The starting design is a 72-residue minibinder that lays two helices and their connecting loop against a LytTr DNA-binding domain-containing protein from Bacteroidota.

Target sequence: MIFKSEGFSRKLLLKDILYFESIGNDIKVALQNEFIMVPKISISELASHLQHKGFLRIHRSFIINQNQVAAISNHEALIGKISIPVGRSFREAFDHFARQFSAKRLF

Starting binder: SLIRRLLRQIRSLTDHVIDEIAKFREYIASGGSEPPKNDDDDRETPEEFAARLRFQVREIQKLIAKLLAALQ

Modelled complex:
């Protein structure tokens, strides 16, 4: 997927993206060791482009990569070392994901 | 380059946090009559706002740590 940032068009592999965060009118694209800022895209518009690509919106300000989730709790998803809160309006979608995540438990 | 990028990122995230605090204080002062610029279904309680704020502050702290490391 190609994103415009700081005057460049950047190609990013979806597998390398940890999460997206809405910052004002811009989107923070979080990577392993850095982030980029993508101007003038809404998180709702981004979510529609990411539909069926392994991403889940869990908060009004956050979309997570389901394949990067290390752990979950009732109210948070752990992405690497970062805990991302679950919004009230996104509880049902998160709980659906959480059941699938827990169903893969080996013990 | 790296230092300038880190300074821009710190400024951008800090300005956003300050703006968000101002909007939330105005919402609380109005008794909740003016909703946030979010979906009505996603109105934040003070506890939920604090959790999001803590996340954003932790991210700024990480950038500051990277900046300090780059200055050594």
């Amino acid at each position: 997927m190609i994103f415009k940032s700081e005057g460049f068009s950047r190609k990013l592999l979806l597998k390398d993206i940890l999460y997206f965060e809405s910052i004002g009118n811009d989107i923070k694209v979080a990577l392993q060791n850095e982030f980029i800022m993508v101007p003038k895209i809404s998180i709702s518009e981004l979510a529609s482009h990411l539909q069926h690509k392994g991403f889940l919106r869990i908060h009004r300000s956050f979309i997570i990569n389901q394949n990067q989730v290390a752990a979950i709790s009732n109210h948070e998803a752990l992405i690497g070392k970062i805990s991302i809160p679950v919004g009230r309006s996104f509880r049902e979608a998160f709980d659906h994901f959480a059941r699938q995540f827990s169903a893969k438990r080996l013990f | 380059s790296l230092i300038r990028r880190l300074l821009r990122q710190i400024r951008s995230l800090t300005d956003h946090v300050i703006d968000e605090i101002a909007k939330f204080r105005e919402y609380i002062a109005s008794g909740g009559s003016e909703p946030p610029k979010n979906d009505d279904d996603d109105r934040e309680t003070p506890e939920e706002f604090a959790a999001r704020l803590r996340f954003q502050v932790r991210e700024i702290q990480k950038l500051i740590a990277k900046l300090l490391a780059a200055l050594q």

Helix 1 rests on the target's I23 and F35, while the acidic loop approaches its R60 and R88. Helix 2 sets binder F55 against target Y19, E21, F62 and I82, with polar contacts on either side. All structures and outcomes here are computational predictions, untested by experiment. Each trial alters the parent, the best binder so far.

## Trial 1: D42A/R43F/R58N

Loop residues D42 and R43 make backbone-mediated hydrogen bonds with target S89 and R88, respectively; R58 in helix 2 grazes target S83. The combination is predicted to be neutral and is not kept. The binder shifts, with A42 meeting target P85, so new contacts may offset those lost.

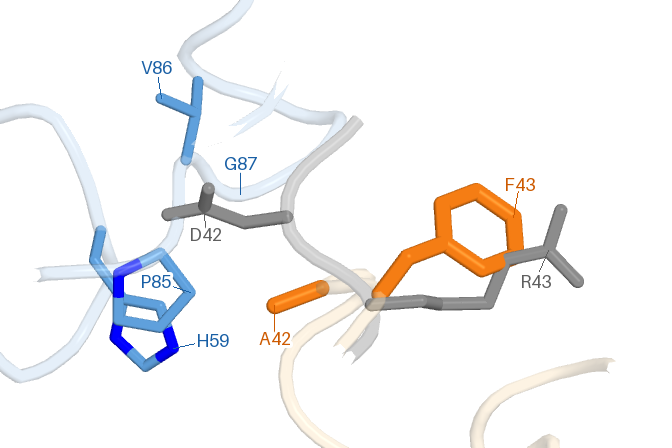
D42A/R43F near target H59 and P85, with the old binder overlaid on the new pose, old side chains gray, new ones orange and target residues blue. Each close-up shows one of several predicted models, with close polar atoms joined by dashes; the text goes by what most predictions agree on, which may be fewer bonds.

## Trial 2: D42Q/E59Y

D42 hydrogen-bonds to the backbone of target S89, and E59 in helix 2 pairs with target K28. Computed binding goes down sharply. No reliable pose emerges; losing the salt bridge is a plausible but unisolated cause.

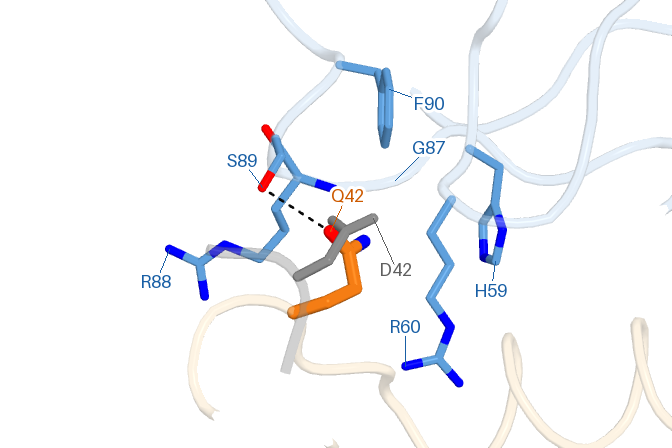
D42Q near target R60, R88 and S89.

## Trial 3: K66L

K66, late in helix 2, donates a hydrogen bond to the backbone of target N33. The variant underperforms in silico. Its placement is uncertain, perhaps because leucine's side chain cannot supply that bond.

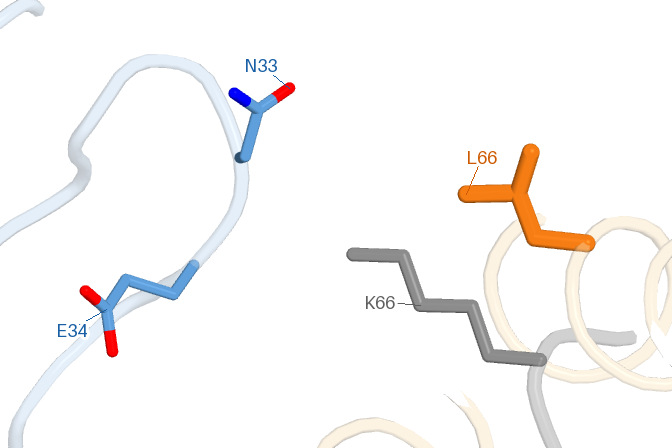
K66L beside target N33 and E34.

## Trial 4: Q9H

Q9 in helix 1 lies against target F35 and hydrogen-bonds to its backbone. Predicted affinity decreases. The pose is unreliable, but histidine's rigid ring may fail to reproduce glutamine's bonding geometry.

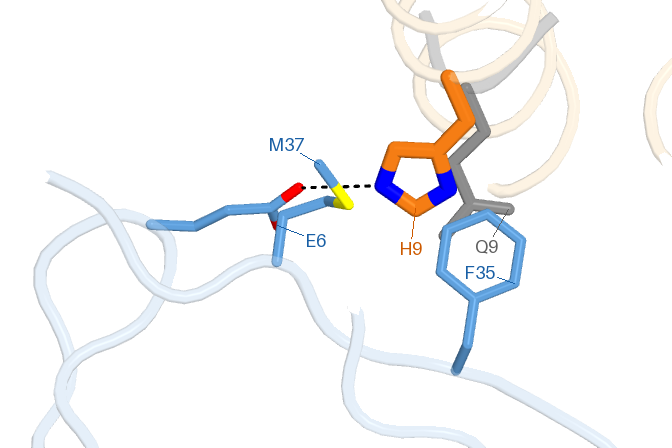
Q9H with target E6, F35 and M37.

## Trial 5: S12R

S12 in helix 1 has no lasting target contact. The variant comes out far ahead in the prediction and becomes the parent. Arginine forms a salt bridge with target D26 and a hydrogen bond to the target's I23 backbone, apparently reaching partners too distant for serine. Binder D40 also gains bonds to target S44 and R57.

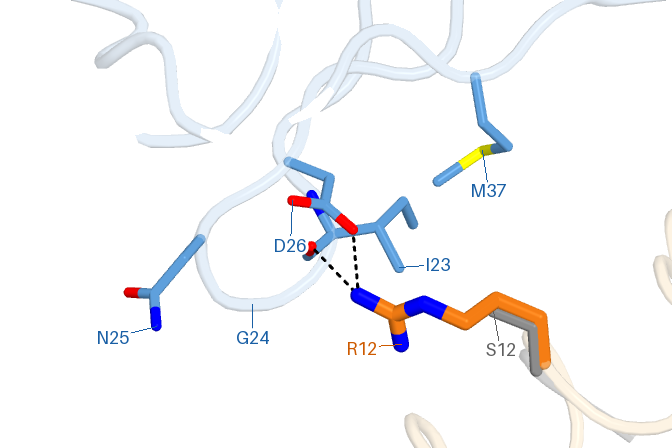
S12R with target I23, D26 and M37.

## Trial 6: D40Q/R43Q/K62L

D40 engages target S44, R57 and F90, R43's backbone bonds to target R88, and K62 in helix 2 brushes target I82. The set is predicted to be strongly deleterious. Q40 retains only target S44, and Q43 disengages. Loop losses may outweigh L62's closer packing against target I82, though no single cause is isolated.

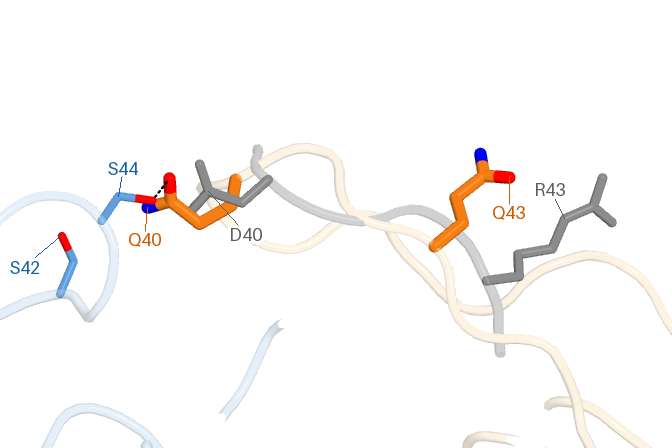
D40Q/R43Q near target S42 and S44, with the old binder overlaid on the new pose.

## Trial 7: R5Q/N38D/E44V

R5 in helix 1 grazes target E34; in the loop, N38 touches target R60 and E44 pairs with its charge. Predicted affinity decreases steeply. D38 takes over the salt bridge, but binder Q9 and K66 lose their hydrogen bonds to the target backbone, which may contribute.

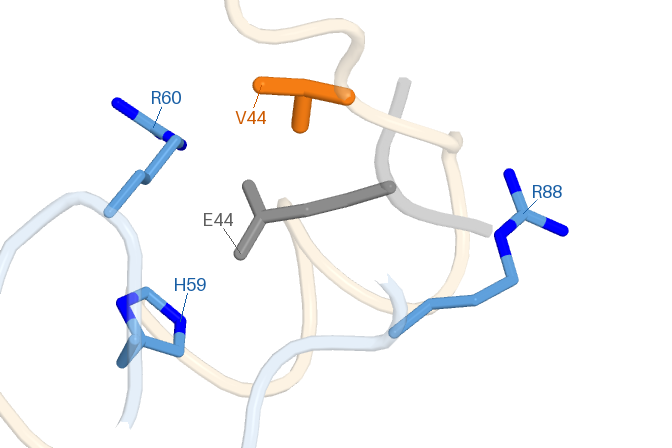
E44V near target H59, R60 and R88.

## Trial 8: N38S/D41E/R52Y

N38 and D41 touch target R60, while R52 in helix 2 holds a like charge near it. This variant outperforms the parent in silico, and all three substitutions carry forward. S38 and E41 make no stable contacts, whereas Y52 hydrogen-bonds to target E21 and nestles against target H59, S61 and F62. Exchanging repulsion for aromatic packing is a likely explanation, although tyrosine is not tested alone.

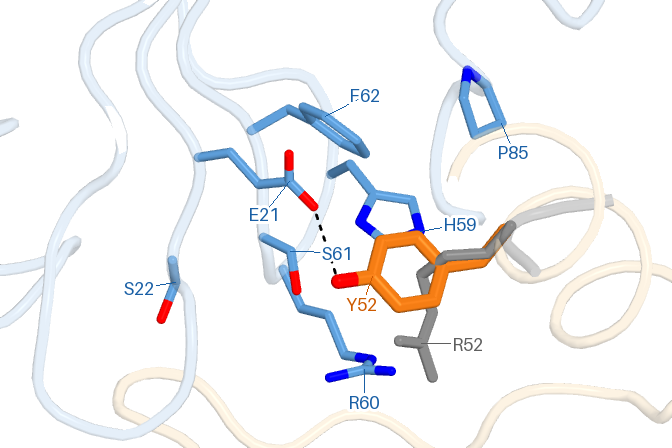
R52Y among target E21, H59, R60 and F62.

## Trial 9: D42Y/F55R/Q56N

D42 bonds to target S89, F55 covers target Y19, F62, I82 and I84, and neighboring Q56 bonds to target E21. Computed binding goes down. Y42 meets target R60, and R55 pairs with target E21 as N56 loses its hydrogen bond. A positive charge on a largely hydrophobic patch, near target K28, may cost more than the new bonds return.

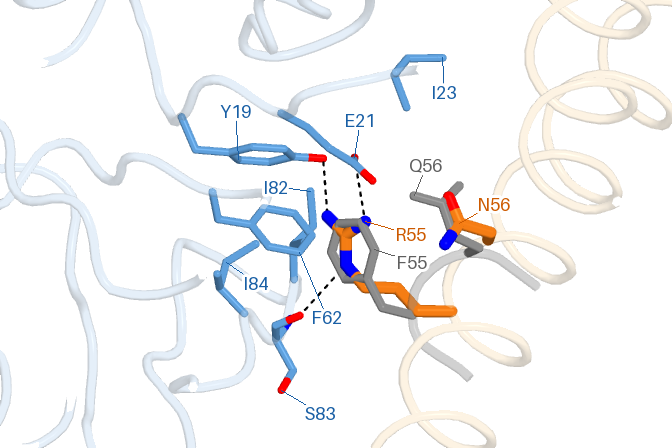
F55R/Q56N with target Y19, E21, F62 and I82.

## Trial 10: Y52N/F55S

Y52 and F55 cover adjoining surfaces around target F62. The variant falls far behind in the prediction. N52 only skims the target, S55 loses contact, and Q56 releases target E21. The small polar side chains probably cannot fill the space the rings leave.

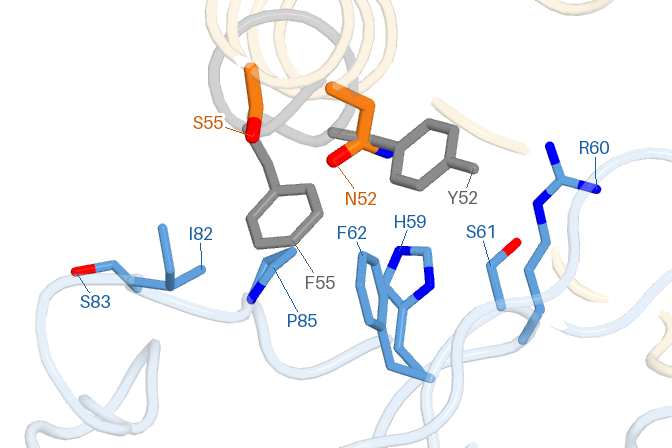
Y52N/F55S near target H59, F62 and I82.

## Trial 11: E26A

E26 in helix 1 has no regular partner on the target. Computed binding is essentially unchanged, and the parent stays. Alanine is equally unengaged, suggesting a position outside the interface.

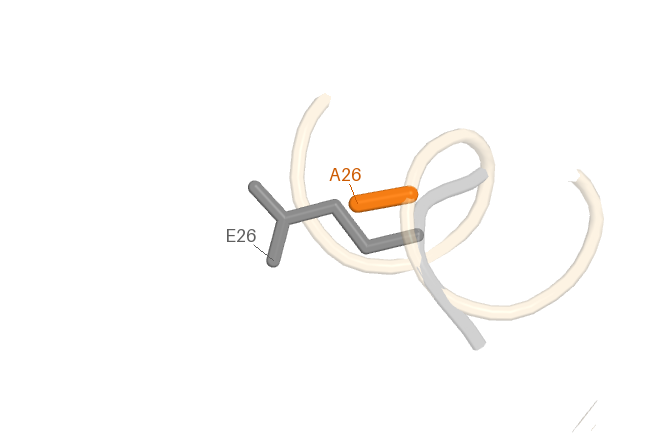
E26A, with no target residue close enough to draw.

## Trial 12: D39N/F49Y

Loop residue D39 lightly touches target S44, and F49 in helix 2 grazes target R60. The pair is predicted to be deleterious. N39 makes no lasting contact and Y49 remains marginal, so the contacts offer little explanation.

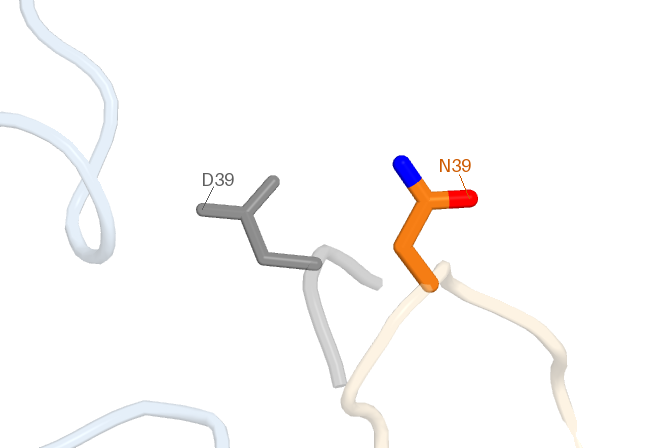
D39N, with the old binder overlaid on the new pose and no target residue within drawing range.

## Trial 13: D39E/R43F/Q56V

D39 brushes target S44, R43's backbone bonds to target R88, and Q56 bonds to target E21. The variant underperforms severely in silico. It has no dependable pose; valine's inability to replace glutamine's hydrogen bond is one possible reason.

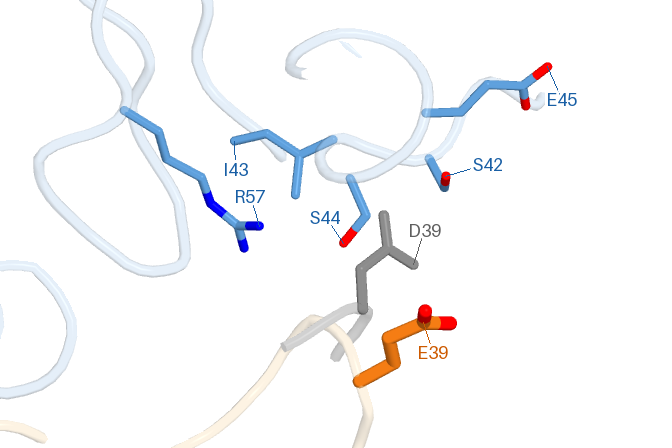
D39E near target S42, S44 and R57.

## Trial 14: S38G/E44D

S38 has no stable partner, while E44 leans on target R60 and pairs with its charge. Predicted affinity holds about level, leaving the parent in place. D44 preserves the salt bridge, suggesting that either acid serves here.

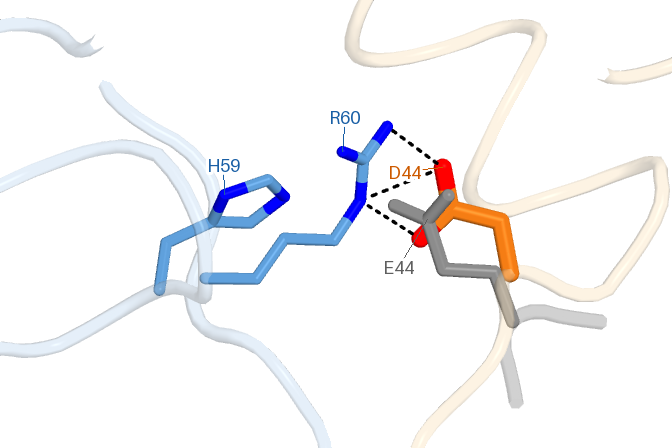
E44D beside target H59 and R60.

## Trial 15: R12S/E41D

Both substitutions restore starting residues. R12 pairs with target D26 and touches target M37; E41 is unengaged. The reversion comes out behind in the prediction. S12 merely grazes target I23 and D41 stays free, so, given trial 5, the lost arginine is the likely cause.

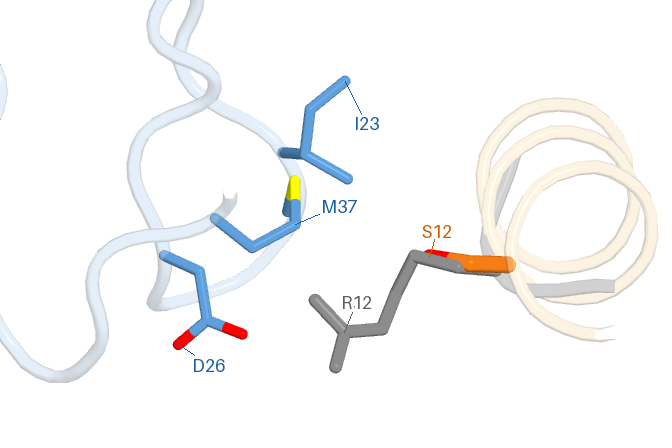
R12S with target I23, D26 and M37.

## Trial 16: P35E/R43N

In the loop, P35 has no persistent target contact, and R43 bonds through its backbone to target R88. Computed binding goes up, making this the parent. E35 stays free and N43 only brushes target R88, but binder D39 gains hydrogen bonds to target S44 and R57 as binder D40 loses its salt bridge. The benefit may come indirectly, from loop rearrangement.

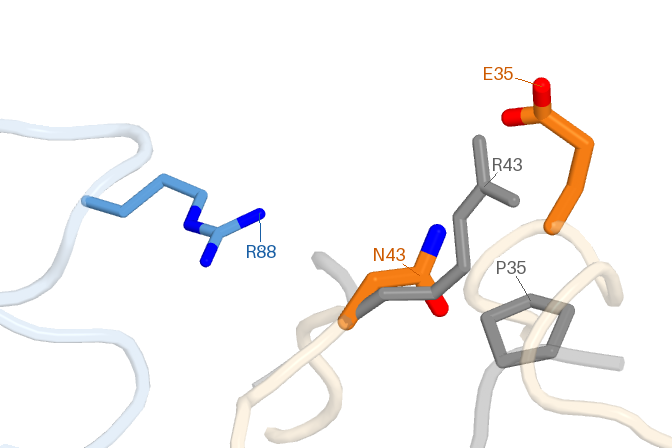
P35E/R43N with target R88.

## Trial 17: D42E/E48N/Q56R

D42 contacts target R60 and S89, E48 in helix 2 pairs with target R88, and Q56 bonds to target E21. The result is a large decrease in predicted affinity. The binder shifts, N48 lacks the salt bridge, and D39 loses bonds. E42 reaches target R88 and R56 pairs with target E21, but repulsion from nearby target K28 may undercut the new arginine.

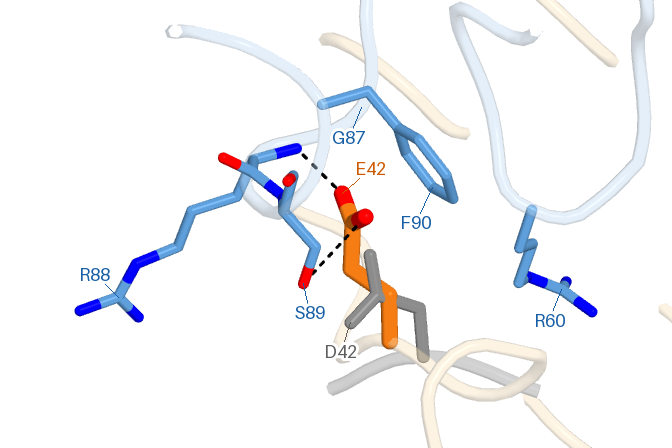
D42E near target R60, R88 and S89.

## The resulting design

The best design comes from trial 16. It carries S12R/P35E/N38S/D41E/R43N/R52Y and far outperforms the start in silico, with a confidently modelled interface.

Final binder: SLIRRLLRQIRRLTDHVIDEIAKFREYIASGGSEEPKSDDEDNETPEEFAAYLRFQVREIQKLIAKLLAALQ

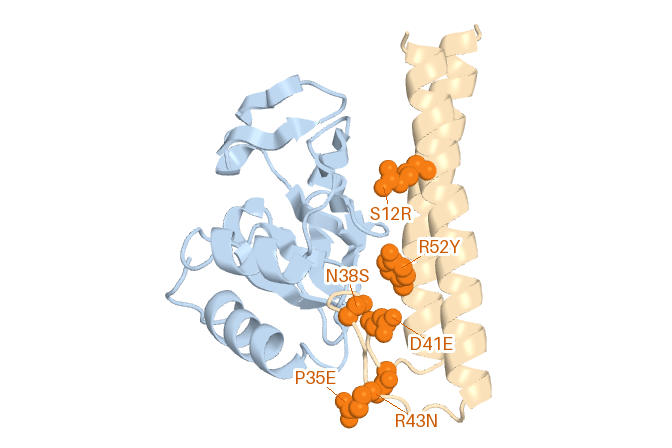
The final complex, with the target pale blue, the binder pale orange and side chains that differ from the start as orange spheres.

The predictions favor an aromatic center on helix 2, with Y52 and F55 covering the surface around target F62. Around it they favor matched polar partners: binder E48 for target R88, Q56 for target E21, E59 for target K28, and K66 for the backbone of target N33. On helix 1, they prefer glutamine at position 9 beside target F35 and a long, positive arginine at 12 reaching target D26. Of these preferences, only those at 9, 12 and 66 rest on single substitutions.

In the loop, the favored design has D39 bonding to target S44 and R57 and an acid at 44 facing target R60. The predictions argue against combinations that replace the central rings with small polar or charged side chains, remove the hydrogen bond at 56, or bring positive charge near target K28.